The target is dynein axonemal light chain 1-like isoform X1 from Aethina tumida, possibly a single domain of it.

Target sequence: MELLEYLRYSNFWWSFWWLLIEPHMKISDMPKTTTIKDAIKKWEEANKKKISEAKAVGFQFQWPPIDRMDNSLSALVNCCILSLSANMIEKIAGVSSLKNLRILSLSKNYIKSFSGLEALGDTLEQLWLSYNFIEKLRGAQVLRKLKVLHINNNLIKEWSEFMKLTELSHLEELSFFGNPLYENYEESAWEAEVTKRLPNLKILDFESLTKV

Starting binder sequence: MRELLEFLIDNFDDEDENSLYYISRLIEIYLNDDESYRELKEMAKETKNSEVKMEIRMQLRFYKAER

Folding the sequences together gives this model.
């Protein structure tokens, strides 16, 4: 059955479909990115409701990709769970109005720092930043309620940076494999080194640390 | 539909940029009741690939938040 080939070509056909819908549009006039405002419009058309009513909003895998977070996110007044995964975002911004946000995914983007999360410090419980370009953890300490951090496959290479995670007093789950620091250790040695520094951690790299 | 999802997960290619996209879109269709929720929850435990595991987990949270 050729369904898998159909799925493989869907992304390609989406690009050509743009040209058919707007016959006056030139290739040079095709949008190169999706704005948050554009994503909201598409979401409301697809879901037949206002985004202000949504408790969970997924903007993952936008095509064209989202490259900027901005204050258009303020429309998500009731949102508890927001995904912006698999886009081209470089900087975290525009989150100051997300008073109800508890879970934020920014995995598979181009993010280099924790800057921009200050407004979420008293409410955010989970932050997913896997597959980004983060070298420094400065700024993570503002997330006073954080229970889950996924930061595997970033660029963290020093224990002095890792130790900043000790300021996250509620942290229960961490994924960290695929960082340069992790690559220096065998798996059992890695677990031991993390446990020494984060003795209250319950889950490391998707494996339970709880023992009898 | 389950068989196709299992096939895509079993054949996940981290070098193919579309591999996770197809899985994500198929999960959106497949996840429509408590039975499929429980099945995906078990699939997330069993899969070794962290990208697929994390995608399933996020989709399960979207399901729960709207129910």
């Amino acid at each position: 059955m050729e369904l898998l080939e159909y799925l493989r070509y869907s992304n390609f056909w989406w690009s050509f479909w743009w040209l058919l819908i707007e016959p006056h549009m030139k290739i040079s006039d095709m949008p190169k990115t999706t704005t948050i405002k554009d994503a909201i419009k598409k979401w409301e058309e697809a879901n037949k409701k206002k985004i202000s009513e949504a408790k969970a909003v997924g903007f993952q895998f936008q095509w064209p990709p989202i490259d900027r977070m901005d204050n258009s996110l303020s429309a998500l007044v009731n949102c508890c769970i927001l995904s912006l995964s698999a886009n081209m975002i470089e900087k975290i911004a525009g989150v100051s109005s997300l008073k109800n946000l508890r879970i934020l995914s920014l995995s598979k983007n181009y993010i280099k720092s924790f800057s921009g999360l200050e407004a979420l410090g008293d409410t955010l419980e989970q932050l997913w930043l896997s597959y980004n370009f983060i070298e420094k953890l400065r700024g993570a300490q503002v997330l006073r309620k954080l229970k889950v951090l996924h930061i595997n496959n970033n660029l963290i290479k020093e224990w002095s940076e890792f130790m900043k995670l000790t300021e996250l007093s509620h942290l229960e789950e961490l994924s960290f494999f695929g960082n340069p620091l992790y690559e220096n250790y065998e798996e059992s040695a890695w677990e031991a080194e993390v446990t020494k520094r984060l003795p209250n951690l319950k889950i490391l790299d998707f494996e339970s640390l709880t023992k009898v | 539909m389950r068989e196709l999802l299992e096939f895509l997960i079993d054949n996940f290619d981290d070098e193919d940029e579309n591999s996770l996209y197809y899985i994500s879109r198929l999960i959106e269709i497949y996840l429509n009741d408590d039975e499929s929720y429980r099945e995906l929850k078990e699939m997330a435990k069993e899969t070794k690939n962290s990208e697929v595991k994390m995608e399933i987990r996020m989709q399960l949270r979207f399901y729960k938040a709207e129910r």

Every structure and every effect on binding described here is predicted by computation rather than measured.

## Mutant 1: K53R

K53, in the binder's fourth helix, rests against the target's F206. Replacing it with arginine is predicted to be deleterious. The mutant cannot be placed reliably on the target, so no contacts are available to explain the result, and the starting design remains the baseline.

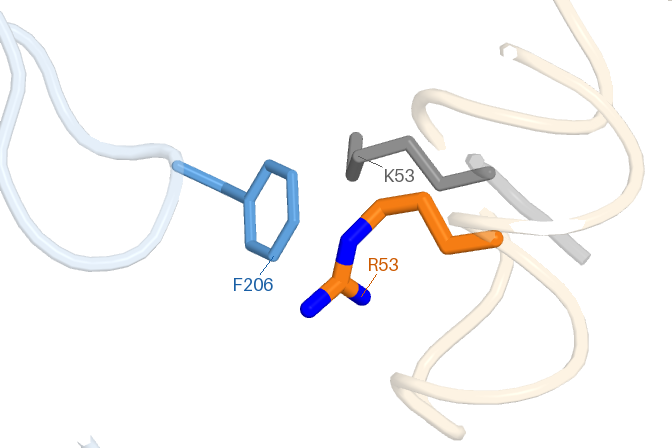
K53R beside target F206, with the old side chain in gray, the new one in orange and target residues in blue. These views use one predicted model apiece and draw its polar contacts as dashes; only those that persist from model to model count as bonds in the text.

## Mutant 2: F62I

F62, also in helix 4, covers the target's strand residues A56, V57, G58, I81 and S83. Isoleucine here is expected to help, and the mutant becomes the baseline. I62 touches only A56, while the binder's M58 now reaches target S83. Binder S50 loses its hydrogen bond to target Y131, and binder R57 leaves F206. A smaller side chain may let the helix settle more comfortably, although the contacts alone do not explain the gain.

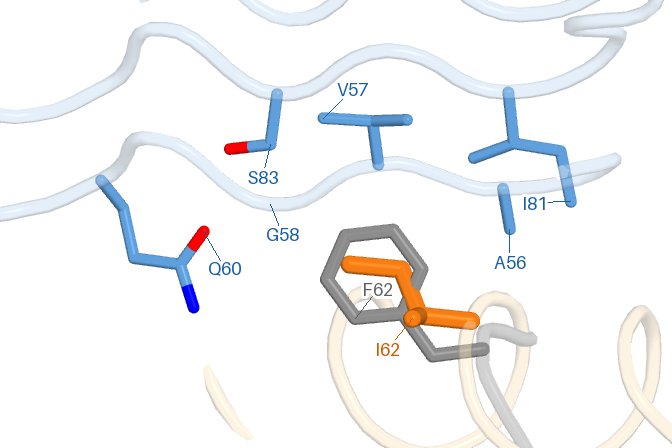
F62I with target A56, V57, G58, Q60, I81 and S83.

## Mutant 3: Q59M

Q59 in helix 4 only grazes the target's Q60. Methionine is predicted to be neutral and is not kept. Its contact is equally faint, which suggests a peripheral position. The binder shifts, gaining a hydrogen bond from its R61 to target Q126 but losing other contacts, including the salt bridge from its R57 to target E173.

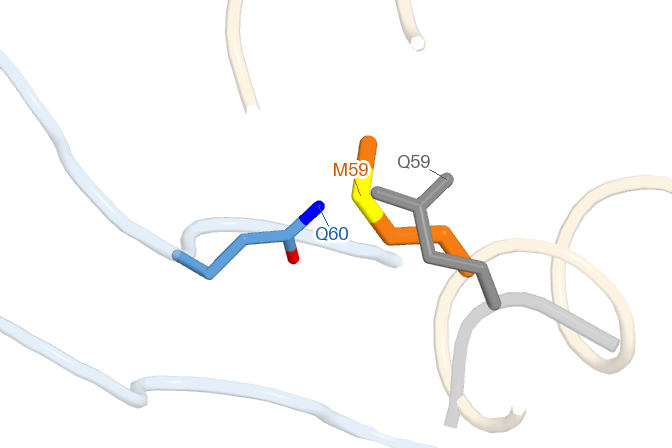
Q59M beside target Q60.

## Mutant 4: E28Q

From helix 2, E28 makes marginal contact with the target's Q60. Removing its charge is expected neither to help nor to hurt, and the baseline stands. Q28 has no persistent partner. The binder moves and gains contacts along helix 4, with no net predicted benefit.

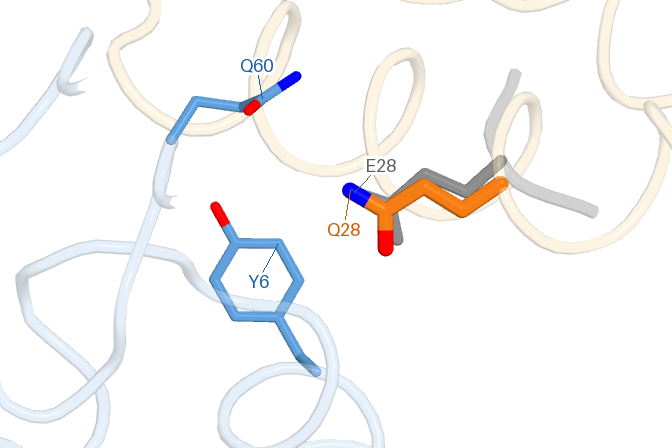
E28Q with target Y6 and Q60.

## Mutant 5: E66H

Near the end of helix 4, E66 forms a salt bridge with the target's K49 and hydrogen bonds to the backbone of K55 and A56. Histidine is predicted to be strongly deleterious and is discarded. No dependable binding arrangement emerges. A likely reason is that histidine cannot reproduce a carboxylate's combination of negative charge and hydrogen-bond acceptors.

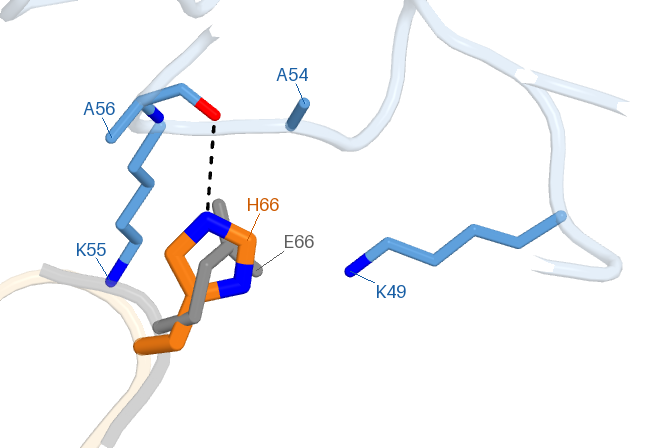
E66H with target K49, A54, K55 and A56.

## Mutant 6: L26G

L26 lies in helix 2 and has no lasting contact with the target. The change to glycine is predicted to be neutral and is not adopted. G26 also makes no contact, which probably explains the tolerance, although glycine generally destabilizes helices.

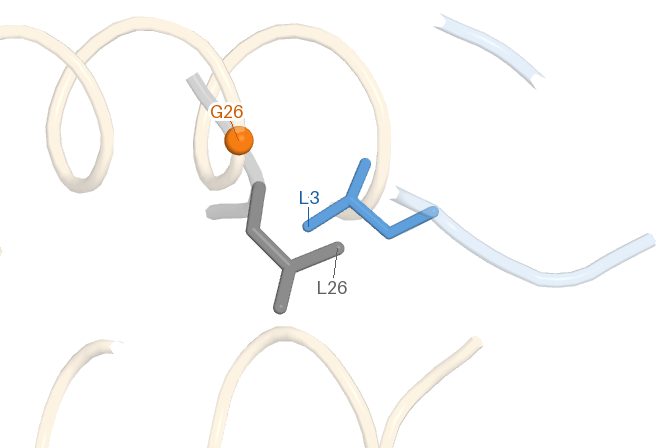
L26G with target L3.

## Mutant 7: E17P and M54E

E17 in helix 2 has no steady partner, whereas M54 in helix 4 lies against the target's W128, H150 and F206. Together the substitutions are predicted to be beneficial, and both enter the baseline.

E54 still touches W128 and H150 and adds hydrogen bonds to target S107, S130 and H150. P17 makes no stable contact in this model, and the binder shifts, breaking its R57 salt bridge. Glutamate plausibly satisfies polar groups that methionine leaves unpaired, but its contribution cannot be separated from that of the proline.

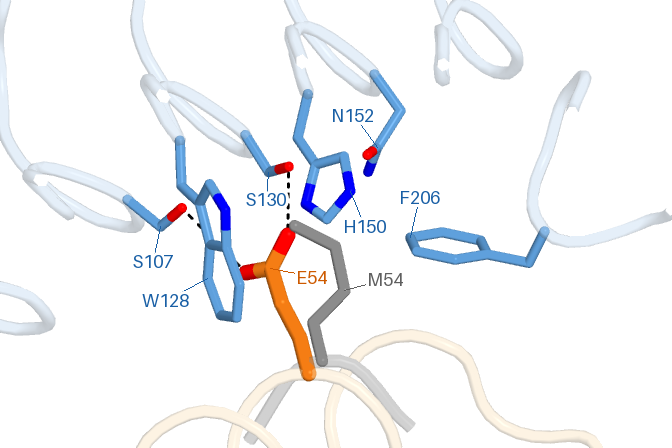
M54E with target S107, W128, S130, H150, N152 and F206.

## Mutant 8: R61L

R61 in helix 4 brushes the target's I81, I103, Q126 and W128. Leucine is expected to help and is carried forward. L61 fits against I103 and W128, the binder's M58 reaches I81, and its R57 salt bridge returns, while its E28 loses a hydrogen bond to target Q60. This largely hydrophobic patch probably suits a compact nonpolar side chain better than a long, charged one.

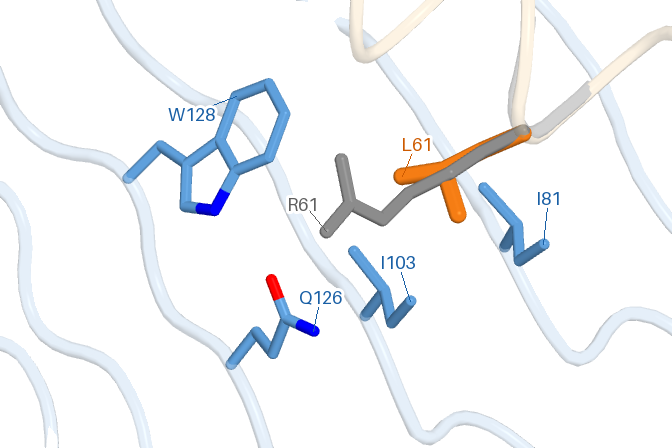
R61L with target I81, I103, Q126 and W128.

## Mutant 9: E51D and E55R

In helix 4, E51 forms a salt bridge with the target's K108 and leans on Y131, while E55 hydrogen bonds to target Q60. The pair is expected to hurt considerably, and neither substitution is kept.

D51 retains both partners, and R55 exchanges Q60 for contact with target F61 and a hydrogen bond to S85. These contacts do not account for so large a loss. The shorter acid or the charge reversal, possibly unfavorable near K108, could be responsible.

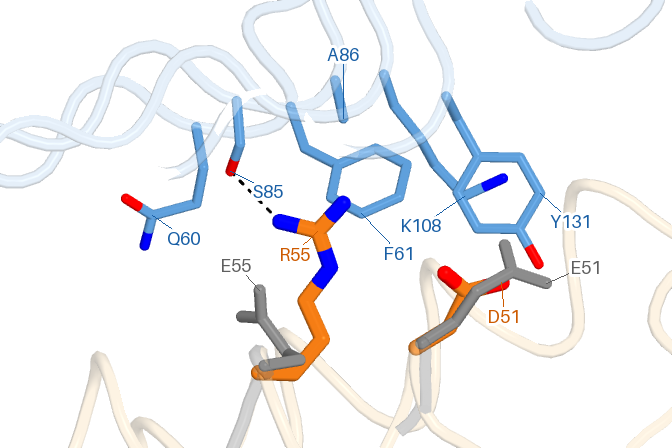
E51D and E55R with target Q60, F61, S85, A86, K108 and Y131.

## Mutant 10: Q59Y

The binder's Q59, still only skimming the target's Q60, is now replaced by tyrosine. The substitution is predicted to be neutral, leaving the baseline unchanged. Y59 lies against Q60 and hydrogen bonds to it, but the binder shifts and its K53 leaves target F206. As with methionine, the identity of this residue seems to matter little.

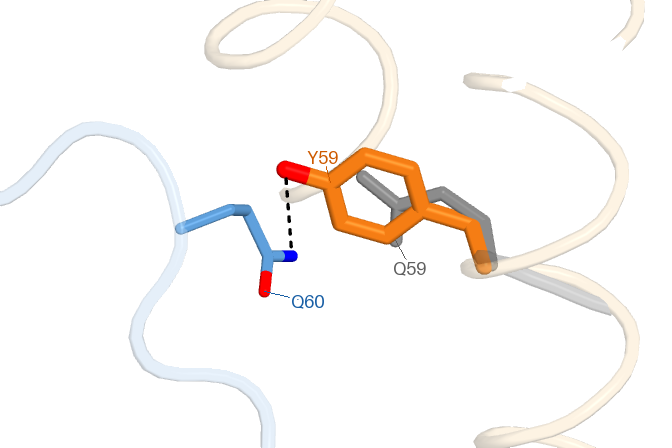
Q59Y beside target Q60.

## Mutant 11: P17E and M58F

In the current baseline, the binder's P17 touches the target's Y6 and S10, and its M58 sits on I81, S83 and W128. Restoring glutamate at 17 while placing phenylalanine at 58 is predicted to be strongly deleterious, and both are dropped.

E17 loses the proline's contacts. F58 keeps those of methionine and extends to target L82, I103 and S105, so broader contact does not guarantee improvement. The rigid ring may crowd the site, the loss of proline may be costly, or both.

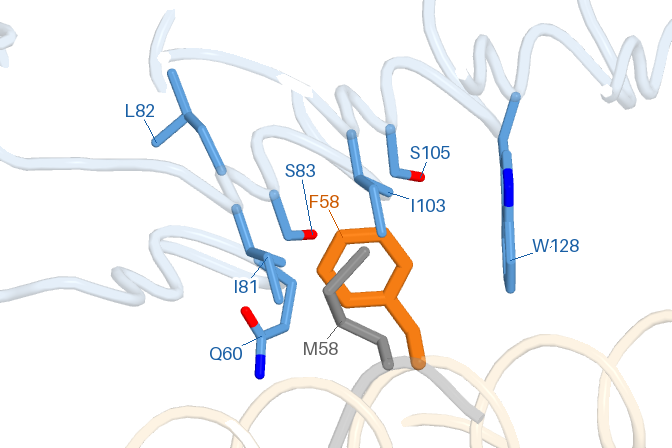
M58F with target Q60, I81, L82, S83, I103, S105 and W128.

## Mutant 12: D14S, E39D and N49A

The binder's D14 and N49 lie in loops and its E39 in helix 3, and none engages the target consistently. The combination is expected to help, and all three substitutions join the baseline. The new residues likewise stay off the target, although binder E51 gains a hydrogen bond to target Y131. The effect is presumably indirect, perhaps through the binder's conformation, and cannot be assigned to one substitution.

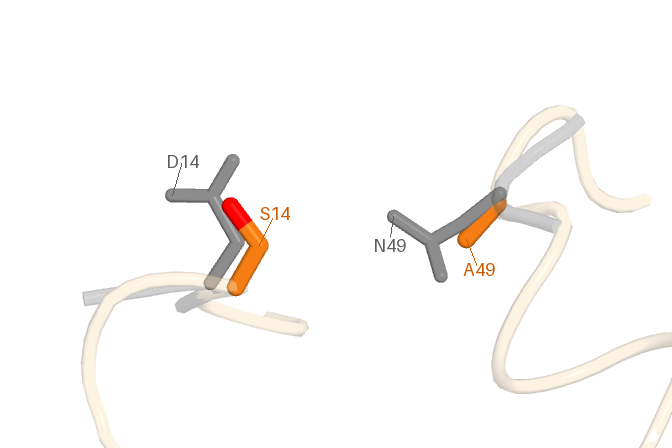
D14S and N49A, with no target residue close enough to be drawn.

## Mutant 13: L20F, M58T and E66Q

L20 in helix 2 contacts the target's F61 and K108. In helix 4, M58 meets I81, S83 and W128, and E66 holds K49 and the backbone of K55 and A56. Changing all three is expected to hurt greatly, so the baseline is retained.

F20 keeps leucine's partners, but T58 only grazes its site and Q66 preserves just the bond to A56. The binder shifts, and its E51 and E55 lose their hydrogen bonds. Poorer packing at 58 and the missing charge at 66 are both plausible causes, the latter in keeping with E66H.

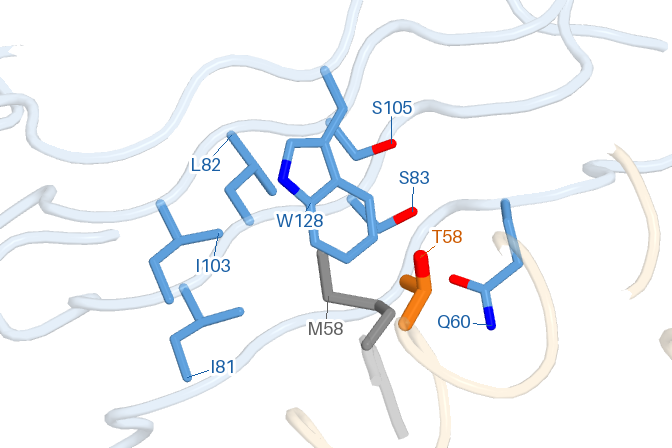
M58T with target Q60, I81, L82, S83, I103, S105 and W128.

## Mutant 14: E15D, S50T and E54D

The binder's loop residue E15 has no regular partner, its S50 touches the target's F177 and F206, and its E54 hydrogen bonds to S107, S130 and H150. These conservative substitutions are together predicted to be deleterious and are not kept.

D15 remains free and T50 keeps serine's contacts, but D54 loses the hydrogen bonds, and neighboring binder residues also lose contacts. Aspartate is probably too short for this polar site, although this mutant does not test it alone.

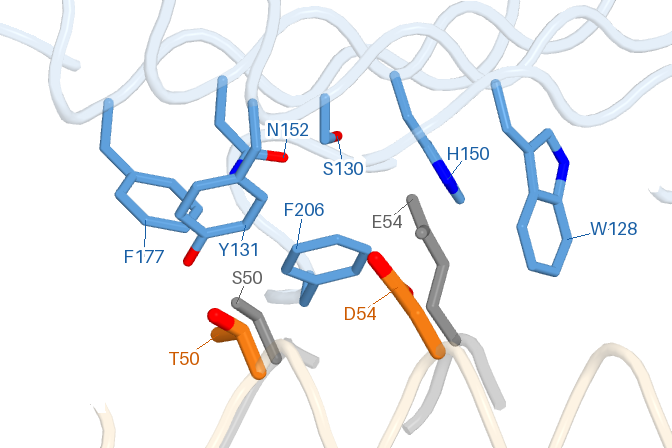
E54D and S50T with target W128, S130, Y131, H150, N152, F177 and F206.

## Mutant 15: R57V

R57 in helix 4 lies on the target's W128 and forms a salt bridge with E173. Valine is predicted to be neutral, and arginine stays. V57 maintains the contact with W128 without the salt bridge, suggesting that this charge pair contributes little.

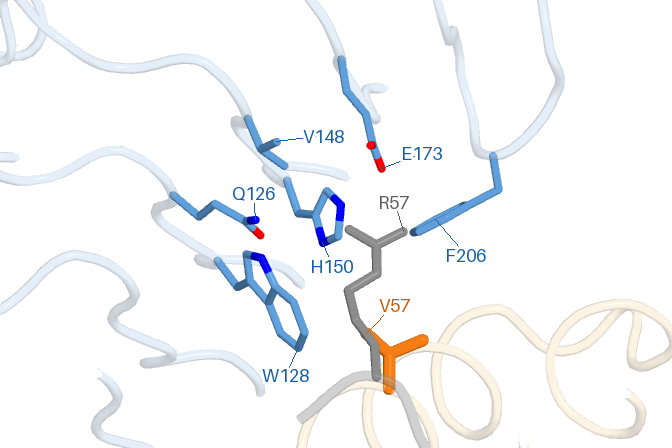
R57V with target Q126, W128, V148, H150, E173 and F206.

## Mutant 16: S50Y

S50, early in helix 4, meets the target's F177 and F206. Tyrosine is expected to make no appreciable difference and is not adopted. Y50 touches the same rings, so the position appears to have room for bulk without rewarding it.

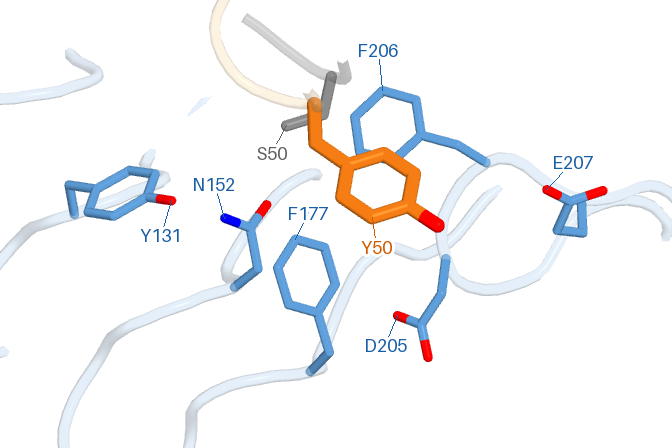
S50Y with target Y131, N152, F177, D205, F206 and E207.

## The final design and the target's preferences

The best design is mutant 12, which carries D14S, E17P, E39D, N49A, M54E, R61L and F62I. It is predicted to be a large improvement on the start, with a confidently modelled interface.

Final binder sequence: MRELLEFLIDNFDSEDPNSLYYISRLIEIYLNDDESYRDLKEMAKETKASEVKEEIRMQLLIYKAER

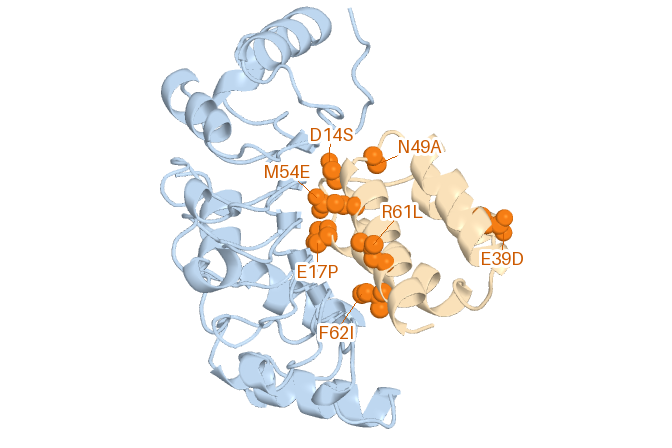
The final complex, with the target in pale blue, the binder in pale orange and side chains that differ from the start as orange spheres.

The predictions favor an interface carried by the binder's helix 4. Its nonpolar part uses methionine at 58, leucine at 61 and isoleucine at 62 to cover target A56, I81, I103 and W128. Its polar part uses glutamates: at 51 for target K108 and Y131, at 54 for S107, S130 and H150, at 55 for Q60, and at 66 for K49 and the nearby backbone. Helix 2 adds support, with L20, Y21, S24 and R25 around target F61, and P17 now against W13. Binder positions 26, 28, 50, 57 and 59 appear tolerant.

The predictions disfavor arginine at binder positions 53 and 61, phenylalanine at 62 and loss of the acid at 66. They also caution against shortening the glutamates at 51 and 54, reversing the charge at 55, and placing a ring or a short polar side chain at 58, although those substitutions are tested only in combination with others.